# Nanobody substitutions against a DnaA C-terminal domain-containing protein

The target was the chromosomal replication initiator DnaA C-terminal domain-containing protein from the Cyanobacteriota/Melainabacteria group.

Target sequence: MQYSGRWYDADPRVSLAVSCLEKASPLTQRRLARAIIKKAKAMDVNAKDHHIGFFRRWYDESRALSLAMEYFRVSPPLLQRAIAEYLIAKLVNK

Starting nanobody, numbered sequentially along the chain: QVQLVESGGGLVQAGGSLRLSCAASGNTFRVARVGWYRQTPGSQRELVATIFIQPGGSAGNTNYVDSVKGRFTISGDNAKNTVYLQMSSLKPEDTAVYYCNLVAVLGGSTEIYEYWGQGTQVTVSS

Structure prediction before any mutation:
């Protein structure tokens, strides 16, 4: 059984934000990972750390980033859109 | 204002190939994401393929849904502001209206713009 592609491609704005995050330096990624988690927790989103060390996604090699992406994924659509816009504002120069 | 024009659809026999184009007019982008979606009557649009584009970068990151992996290839031509979907080994279930979607940040702004094309019909006969 096959599933659709990456979860963040379902919403084009979320997809752009995640693509920008992927290209950022590891330091910037960790900083923004903490911000994602904080924003999600402030809206009572709960996420589980489902994945450690065995996944081939670009964000699975960092626990902070992997956890942040899980918070991002399970957030309600309006919050996902807000997080995406926040990330784009921080990651796109100028 | 950006306008997207899809082209390249048509009727083709199963096993055949088509190349869809999505041309953007007007603007340069700081970053962009282009997606191809398809839709049959009575269904929601489904993602087919995506490409991430940034100026000064090499080939953009691409991704595909499982049902088209190995058969479809998305690529970009920045000189022509055009993204292509090369479709090979076509099957009747690929019959749909194909739409391109662009999400981008323009110039020095952090505002996000989203555009959809009008759609191009692809029909794959058995």
């Amino acid at each position: 059984m096959q599933y659709s592609g990456r979860w963040y491609d379902a919403d084009p704005r979320v997809s752009l934000a995640v693509s920008c995050l992927e290209k950022a330096s590891p330091l910037t990624q960790r900083r923004l990972a903490r911000a994602i988690i904080k924003k999600a927790k402030a809206m009572d989103v709960n996420a589980k750390d489902h994945h450690i060390g065995f996944f081939r996604r670009w964000y699975d090699e960092s626990r902070a980033l992997s956890l942040a992406m899980e918070y991002f994924r399970v957030s309600p659509p309006l919050l996902q859109r807000a997080i995406a816009e926040y990330l784009i504002a921080k990651l796109v120069n100028k | 204002q950006v306008q997207l024009v899809e082209s390249g659809g048509g009727l083709v026999q199963a096993g055949g190939s088509l190349r869809l184009s999505c041309a953007a007019s007007g603007n340069t982008f700081r970053v962009a994401r282009v997606g191809w979606y398809r839709q049959t009557p009575g269904s929601q649009r489904e993602l087919v393929a995506t490409i991430f584009i940034q100026p000064g970068g090499s080939a953009g990151n691409t991704n595909y849904v499982d049902s088209v992996k190995g058969r479809f290839t998305i690529s970009g031509d920045n000189a022509k502001n055009t993204v292509y979907l090369q479709m090979s080994s076509l099957k009747p279930e690929d019959t749909a209206v194909y739409y391109c979607n662009l999400v981008a940040v323009l110039g020095g702004s952090t505002e996000i713009y989203e555009y959809w094309g009008q759609g191009t019909q692809v029909t794959v006969s058995s």

All structures and binding outcomes here were computed, and none was checked by experiment.

## Round 1: R30I+I112T

In the starting binder, R30 of CDR1 rested against target V92, and I112 of CDR3 packed against target R13, E85 and I88. Substituting both was predicted to weaken binding, so the starting design remained the current lead.

I30 still met V92. T112 kept I88 and formed a backbone hydrogen bond to R13, but no longer packed against R13 or E85, while binder V31 lost target C20. The smaller, more polar threonine probably covered this helical surface less well, although either substitution could have contributed.

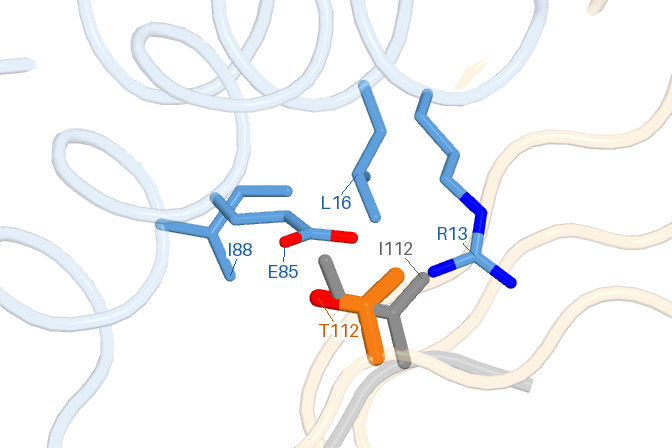
I112T beside target R13, L16, E85 and I88, with the old side chain in gray, the new one in orange and target residues in blue. Throughout, dashed lines are the polar contacts of just the one model drawn; the description keeps to bonds found in a majority of the models.

## Round 2: F52W+T110M

The binder's F52, in CDR2, lay across a helical patch of target L16, S19, C20 and K23. T110, in CDR3, had no consistent contact. Computed binding fell sharply with this pair.

The variant could not be placed reliably on the target, leaving no new contacts to inspect. Tryptophan's larger ring system may have been too much for the patch, but methionine's part could not be separated.

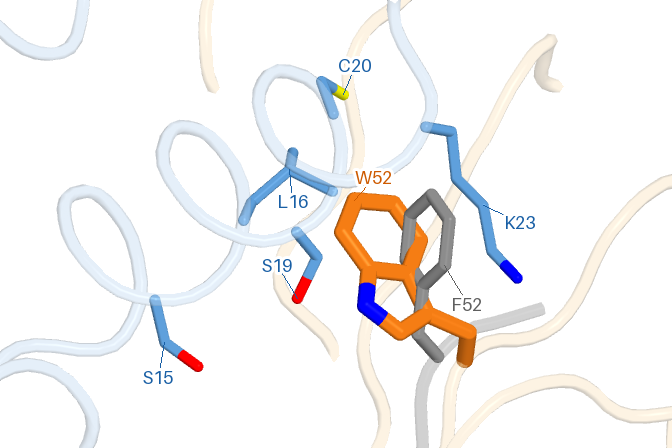
F52W laid onto the earlier design's pose, with target S15, L16, S19, C20 and K23.

## Round 3: R33P+T110G

R33, in CDR1, packed against target P12, S15 and L16 and hydrogen-bonded to S15 and the backbone of D9. Binder T110 held no lasting contact. The calculation strongly disfavored the variant.

No dependable binding pose emerged. Proline could supply neither arginine's reach nor its hydrogen bonds, and both proline and glycine alter backbone preferences, so distorted loops were also plausible.

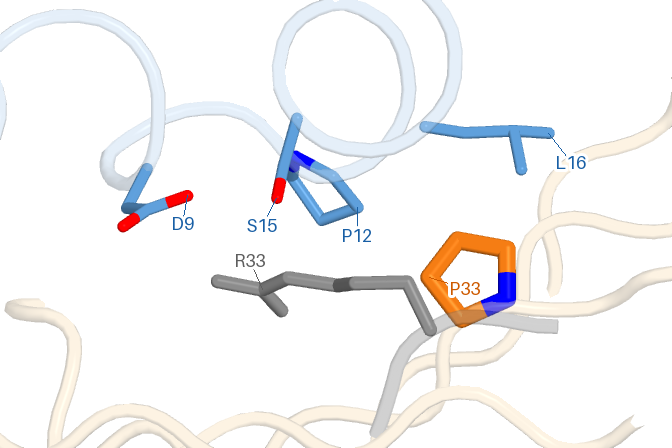
R33P with target D9, P12, S15 and L16.

## Round 4: V103W+A104L

These substitutions enlarged neighboring CDR3 residues: V103, which sat against target P12, R13 and L16, and A104, which only grazed L16. The result was expected to be a much weaker binder.

Its position on the target was uncertain. Valine already reached the helix, so the added bulk may have held the two surfaces apart.

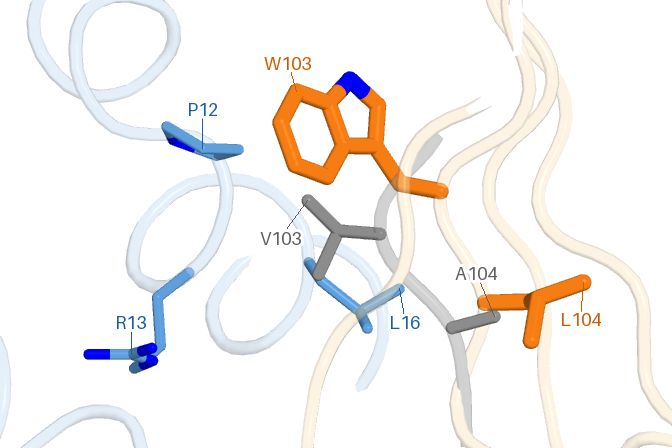
V103W+A104L with target P12, R13 and L16.

## Round 5: F52M+V105F

Binder F52 covered target L16, S19, C20 and K23, while V105 in CDR3 brushed target I88 and V92. Together the substitutions were predicted to weaken binding greatly.

The model gave no trustworthy complex. Flexible methionine may have been a poor replacement for a flat ring, phenylalanine may have crowded position 105, or both.

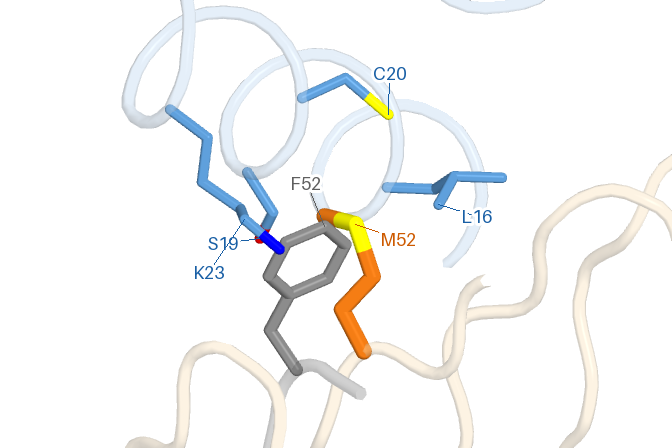
F52M with target L16, S19, C20 and K23.

## Round 6: F52W+T110I

Tryptophan again replaced the binder ring lying on target L16, S19, C20 and K23, this time with isoleucine at T110, which had no regular target partner. Computed binding went far down.

Again there was no reliable pose. F52W, shared with round 2, was the natural suspect, but both variants also placed a hydrophobic residue at 110, so the case was not settled.

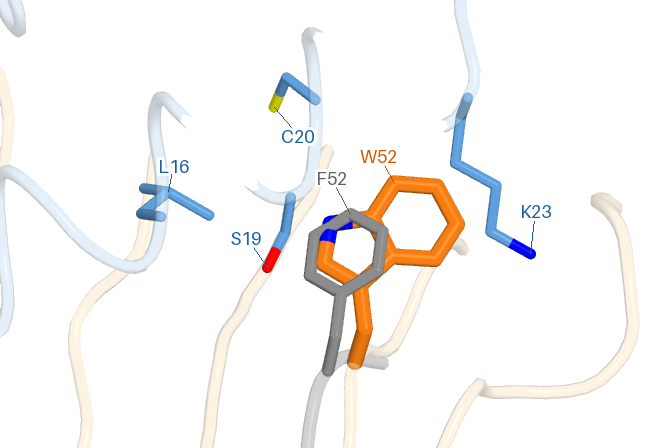
F52W with target L16, S19, C20 and K23.

## Round 7: R30S+F52L

This pair shortened R30, which touched target V92, and removed the ring of F52 from target L16, S19, C20 and K23. It was disfavored by the calculation.

S30 hydrogen-bonded to target N93, as did the backbone of binder S109, and binder W116 gained target P12. However, L52 retained only S19 and K23, and binder V31 lost C20. The new contacts apparently did not repay the reduced coverage of hydrophobic L16 and C20.

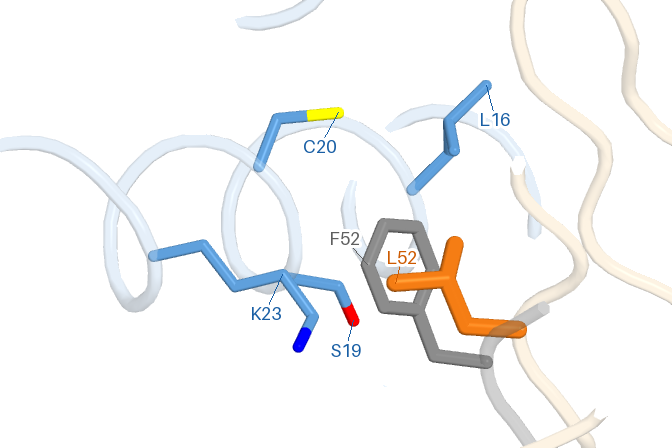
F52L with target L16, S19, C20 and K23.

## Round 8: R33Y+A104K

Binder R33 provided hydrogen bonds to target D9 and S15, along with packing on P12, S15 and L16. A104 lay at the edge of L16. A far weaker binder was expected from this combination.

No pose was dependable enough to interpret. Tyrosine removed arginine's polar head, while lysine put a long, charged chain near a hydrophobic target residue, and either could have been costly.

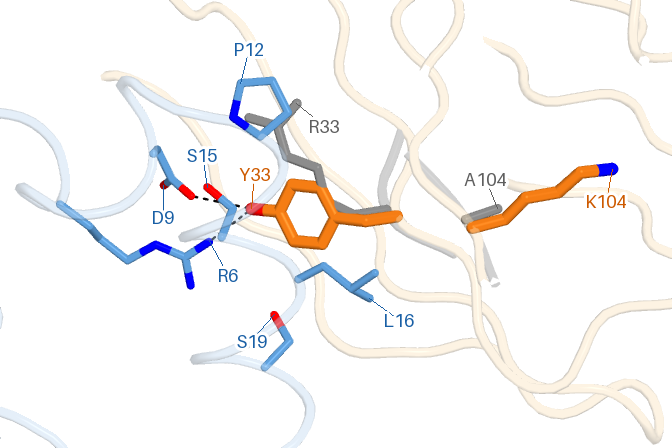
R33Y+A104K with target R6, D9, P12, S15, L16 and S19.

## Round 9: A32W+R33S

In CDR1, A32 made only marginal contact with target L16, whereas R33 engaged D9, P12, S15 and L16. Computed binding went down when both were replaced.

W32 still only skimmed L16, and S33 kept L16 alone. Binder V31 lost L16 and C20. Elsewhere, binder Y37 and W116 reached target P12, and E114 formed a salt bridge with target R81. This suggested a shifted binder, with serine too short to fill arginine's place and tryptophan adding little.

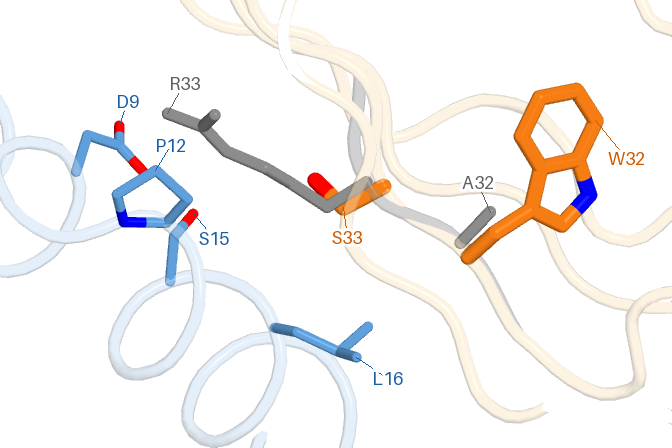
A32W+R33S with target D9, P12, S15 and L16.

## Round 10: R30K+G107I

Binder R30 leaned on target V92, and G107 in CDR3 had no sustained contact. The pair was predicted to strengthen binding, and this variant became the current lead.

K30 kept V92 and added a hydrogen bond to target N93. Lysine plausibly suited this junction of helix and loop by offering a nonpolar stem and a polar tip. I107 made no stable contact, though an effect on loop shape could not be excluded.

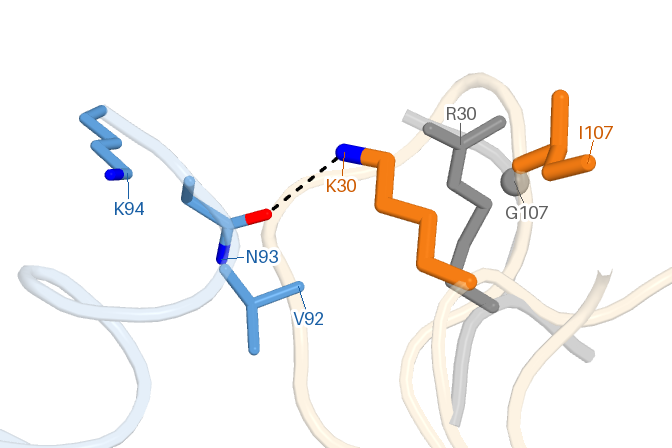
R30K+G107I with target V92, N93 and K94.

## Round 11: G57S+Y113S

Neither G57 in CDR2 nor Y113 in CDR3 touched the target consistently. Serine at both positions was favored over the current lead by the calculation, and both were carried forward.

S57 remained without a steady partner, and S113 only brushed target R13. These contacts did not explain the gain.

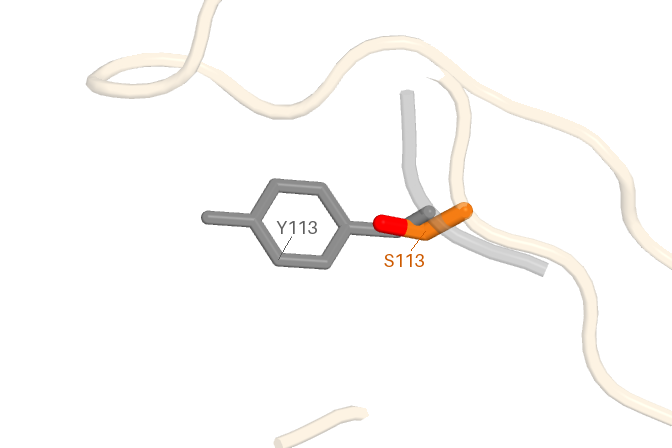
Y113S, with no target residue close enough to be drawn.

## Round 12: P55R+E111G

P55 in CDR2 and E111 in CDR3 also lacked persistent target contacts. Computed binding went up, making this variant the current lead.

Neither R55 nor G111 acquired a stable contact. Greater loop flexibility or a more positive net charge might have helped, but the contacts offered no explanation.

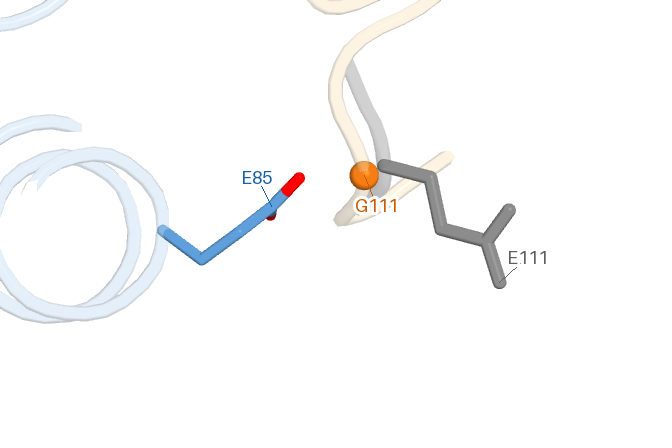
E111G with target E85.

## Round 13: R33W+G111D

In the current lead, R33 formed a salt bridge with target D9, hydrogen-bonded to S15 and packed against P12, S15 and L16. Binder G111 had no regular contact. Predicted binding was essentially unchanged, and the substitutions were not kept.

W33 preserved the packing without the polar bonds, while D111 found no steady partner. Binder N101 lost target P12, and V105 lost target I88. A broad ring apparently could stand in for arginine in this background, which cautioned against blaming round 8 simply on an aromatic residue at 33.

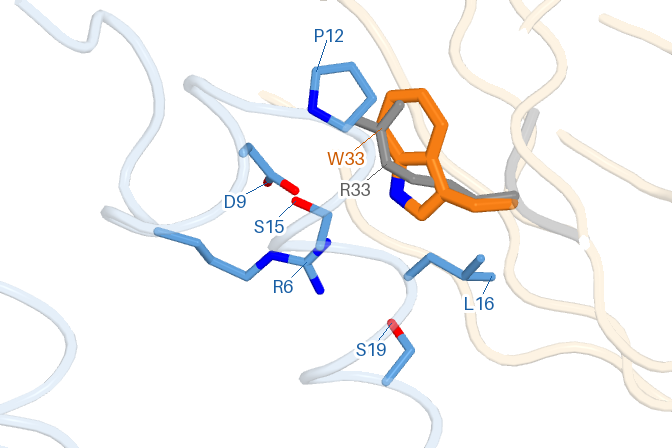
R33W with target R6, D9, P12, S15, L16 and S19.

## Round 14: K30L+V31L

Binder K30 packed against target V92 and hydrogen-bonded to N93, and its neighbor V31 touched target L16, C20 and V92. The double leucine variant was expected to bind more weakly than the current lead.

L30 only grazed V92 and N93, and L31 kept just L16. Binder T110 lost the packing and backbone hydrogen bond that it now made with N93 in the lead, although framework L47 gained target Y3. Leucine could not donate lysine's hydrogen bond, and its different branching probably fitted the site at 31 less well than valine.

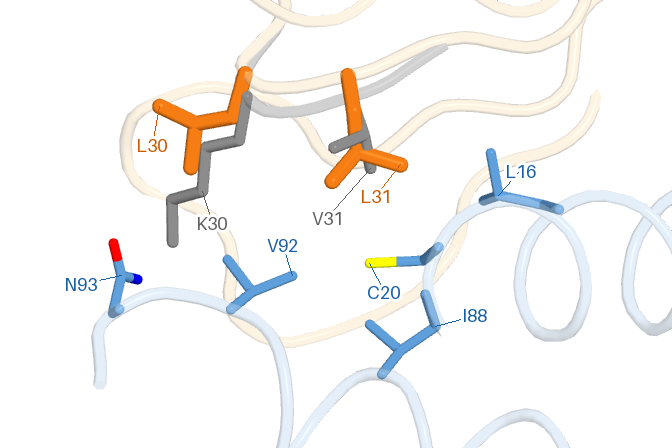
K30L+V31L with target L16, C20, I88, V92 and N93.

## Round 15: F52Y+T110S

These conservative substitutions affected F52, on target L16, S19, C20 and K23, and T110, which packed against target N93 and bonded to it through the backbone. The calculation rated the variant about level with the current lead, which stayed in place.

Y52 retained L16, S19 and C20 but lost K23. S110 kept the backbone hydrogen bond without the packing. Preserving a six-membered ring and that bond seemed sufficient to hold predicted binding steady.

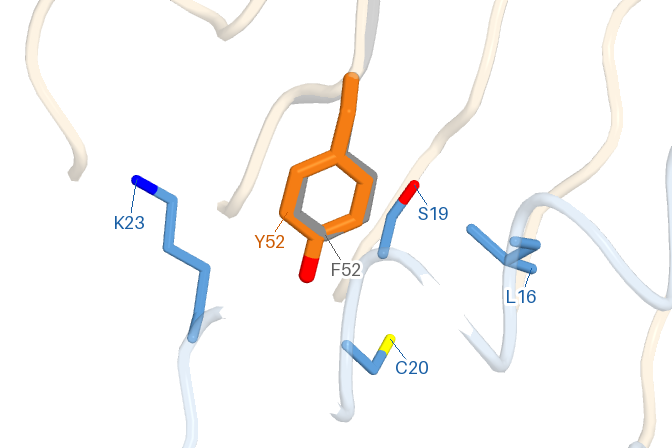
F52Y with target L16, S19, C20 and K23.

## Round 16: V105Y+G111P

By this stage binder V105 packed against target I88 and V92, while G111 had no consistent contact. The substitutions were predicted to weaken binding severely.

Y105 still met I88 and V92, but both K30 and T110 of the binder lost their interactions with target N93. A bulky ring or a rigid proline beside T110 could have displaced this edge of the interface. Round 5 had also fared badly with an aromatic residue at 105, though neither round isolated it.

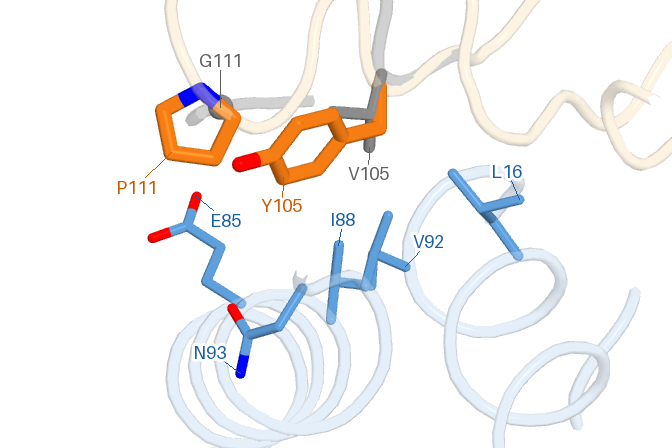
V105Y+G111P with target L16, E85, I88, V92 and N93.

## Round 17: V31I+T110P

Binder V31 lay among target L16, C20 and V92, and T110 held target N93 by packing and a backbone hydrogen bond. Computed binding declined with this pair.

I31 preserved valine's contacts, whereas P110 had no lasting contact. Proline lacks a backbone NH and restricts the loop, so losing N93 was the likelier cause, although isoleucine was not tested alone.

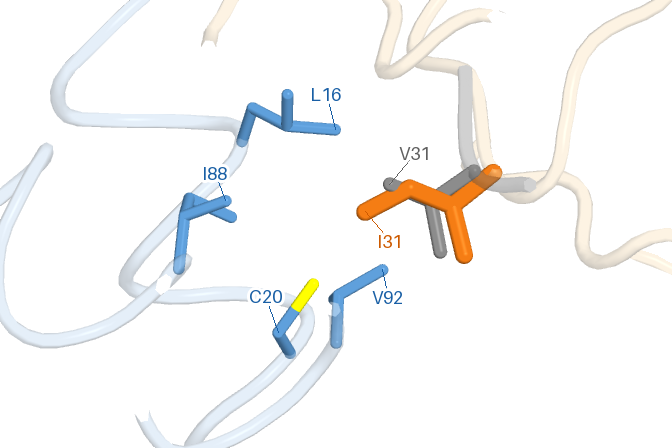
V31I with target L16, C20, I88 and V92.

## Round 18: T50Y+F52T

In CDR2, T50 lightly touched target R6 and D9, while F52 spanned target L16, S19, C20 and K23. This combination was heavily disfavored by the calculation.

Y50 hydrogen-bonded to R6 and D9 and packed against D9, and binder N63 also bonded to D9. Yet binder R33 lost its salt bridge to D9, L47 lost its packing there, and T52 touched only S19. The new bonds seemed to displace existing interactions, while threonine was probably too small to cover the hydrophobic patch.

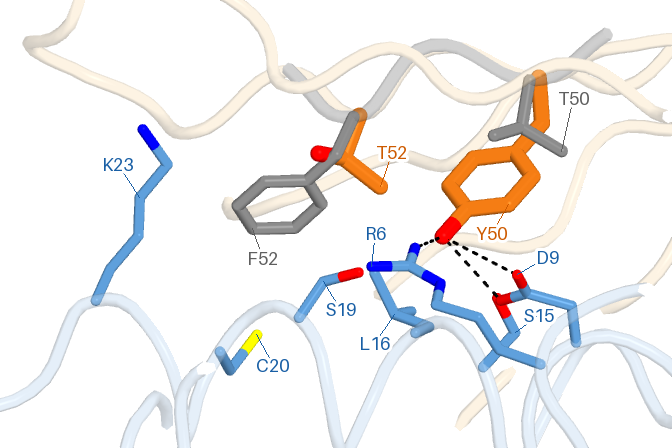
T50Y+F52T with target R6, D9, S15, L16, S19, C20 and K23.

## Round 19: V103P+E114Q

In the current lead's CDR3, V103 packed against target P12 and L16, and E114 formed a salt bridge with target R13. The variant was expected to be a weaker binder and was not kept.

P103 retained both partners, but neutral Q114 lost the salt bridge and rested on P12. Binder R33 gave up D9, P12 and its hydrogen bond to S15, bonding to target S19 instead. Binder I112 gained target A84 and a backbone hydrogen bond to E85. Lost charge pairing, perhaps compounded by proline reshaping the loop, probably outweighed these gains.

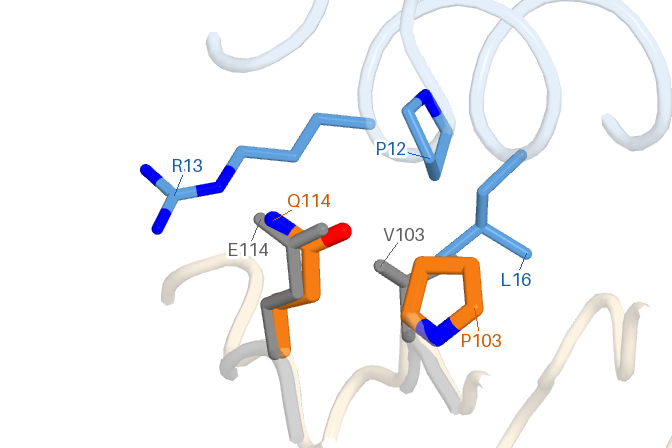
V103P+E114Q with target P12, R13 and L16.

## The best design and what the predictions favored

The best design came from round 12 and carried R30K+P55R+G57S+G107I+E111G+Y113S. It was predicted to bind far better than the starting nanobody, with a confidently modelled interface.

Final sequence: QVQLVESGGGLVQAGGSLRLSCAASGNTFKVARVGWYRQTPGSQRELVATIFIQRGSSAGNTNYVDSVKGRFTISGDNAKNTVYLQMSSLKPEDTAVYYCNLVAVLIGSTGISEYWGQGTQVTVSS

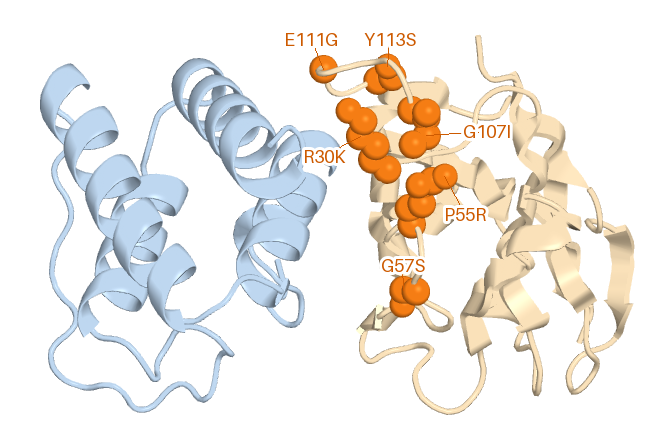
The final complex, with the target in pale blue, the binder in pale orange and side chains that differ from the start as orange spheres.

The predictions favored close coverage of the target's hydrophobic helical surface. Compact binder residues did much of this work: V31 on L16, C20 and V92, V103 on P12 and L16, and V105 on I88 and V92. Binder I112 spanned target R13, L16, E85 and I88. Position 52 was best served by phenylalanine, or comparably tyrosine, lying across target L16, S19 and C20.

Around this core, the calculations favored matching polar groups: binder R33 with target D9 and S15, E114 with target R13, and K30 and the backbone of T110 with target N93. Position 33 seemed to need reach, since tryptophan was tolerated there. The binder framework added support through L47 on target D9, N61 on K23, N63 on R6 and D66 on S4.

Disfavored variants included those with bulky residues at binder positions 103 to 105, tryptophan or a nonaromatic residue at 52, a short residue at 33, leucines at 30 and 31, or proline at 33, 103, 110 or 111. Extra hydrogen bonds did not rescue variants that gave up core packing. Every substitution was tested in a pair, so these preferences remained inferences, and some predicted gains came from loop positions with little or no target contact.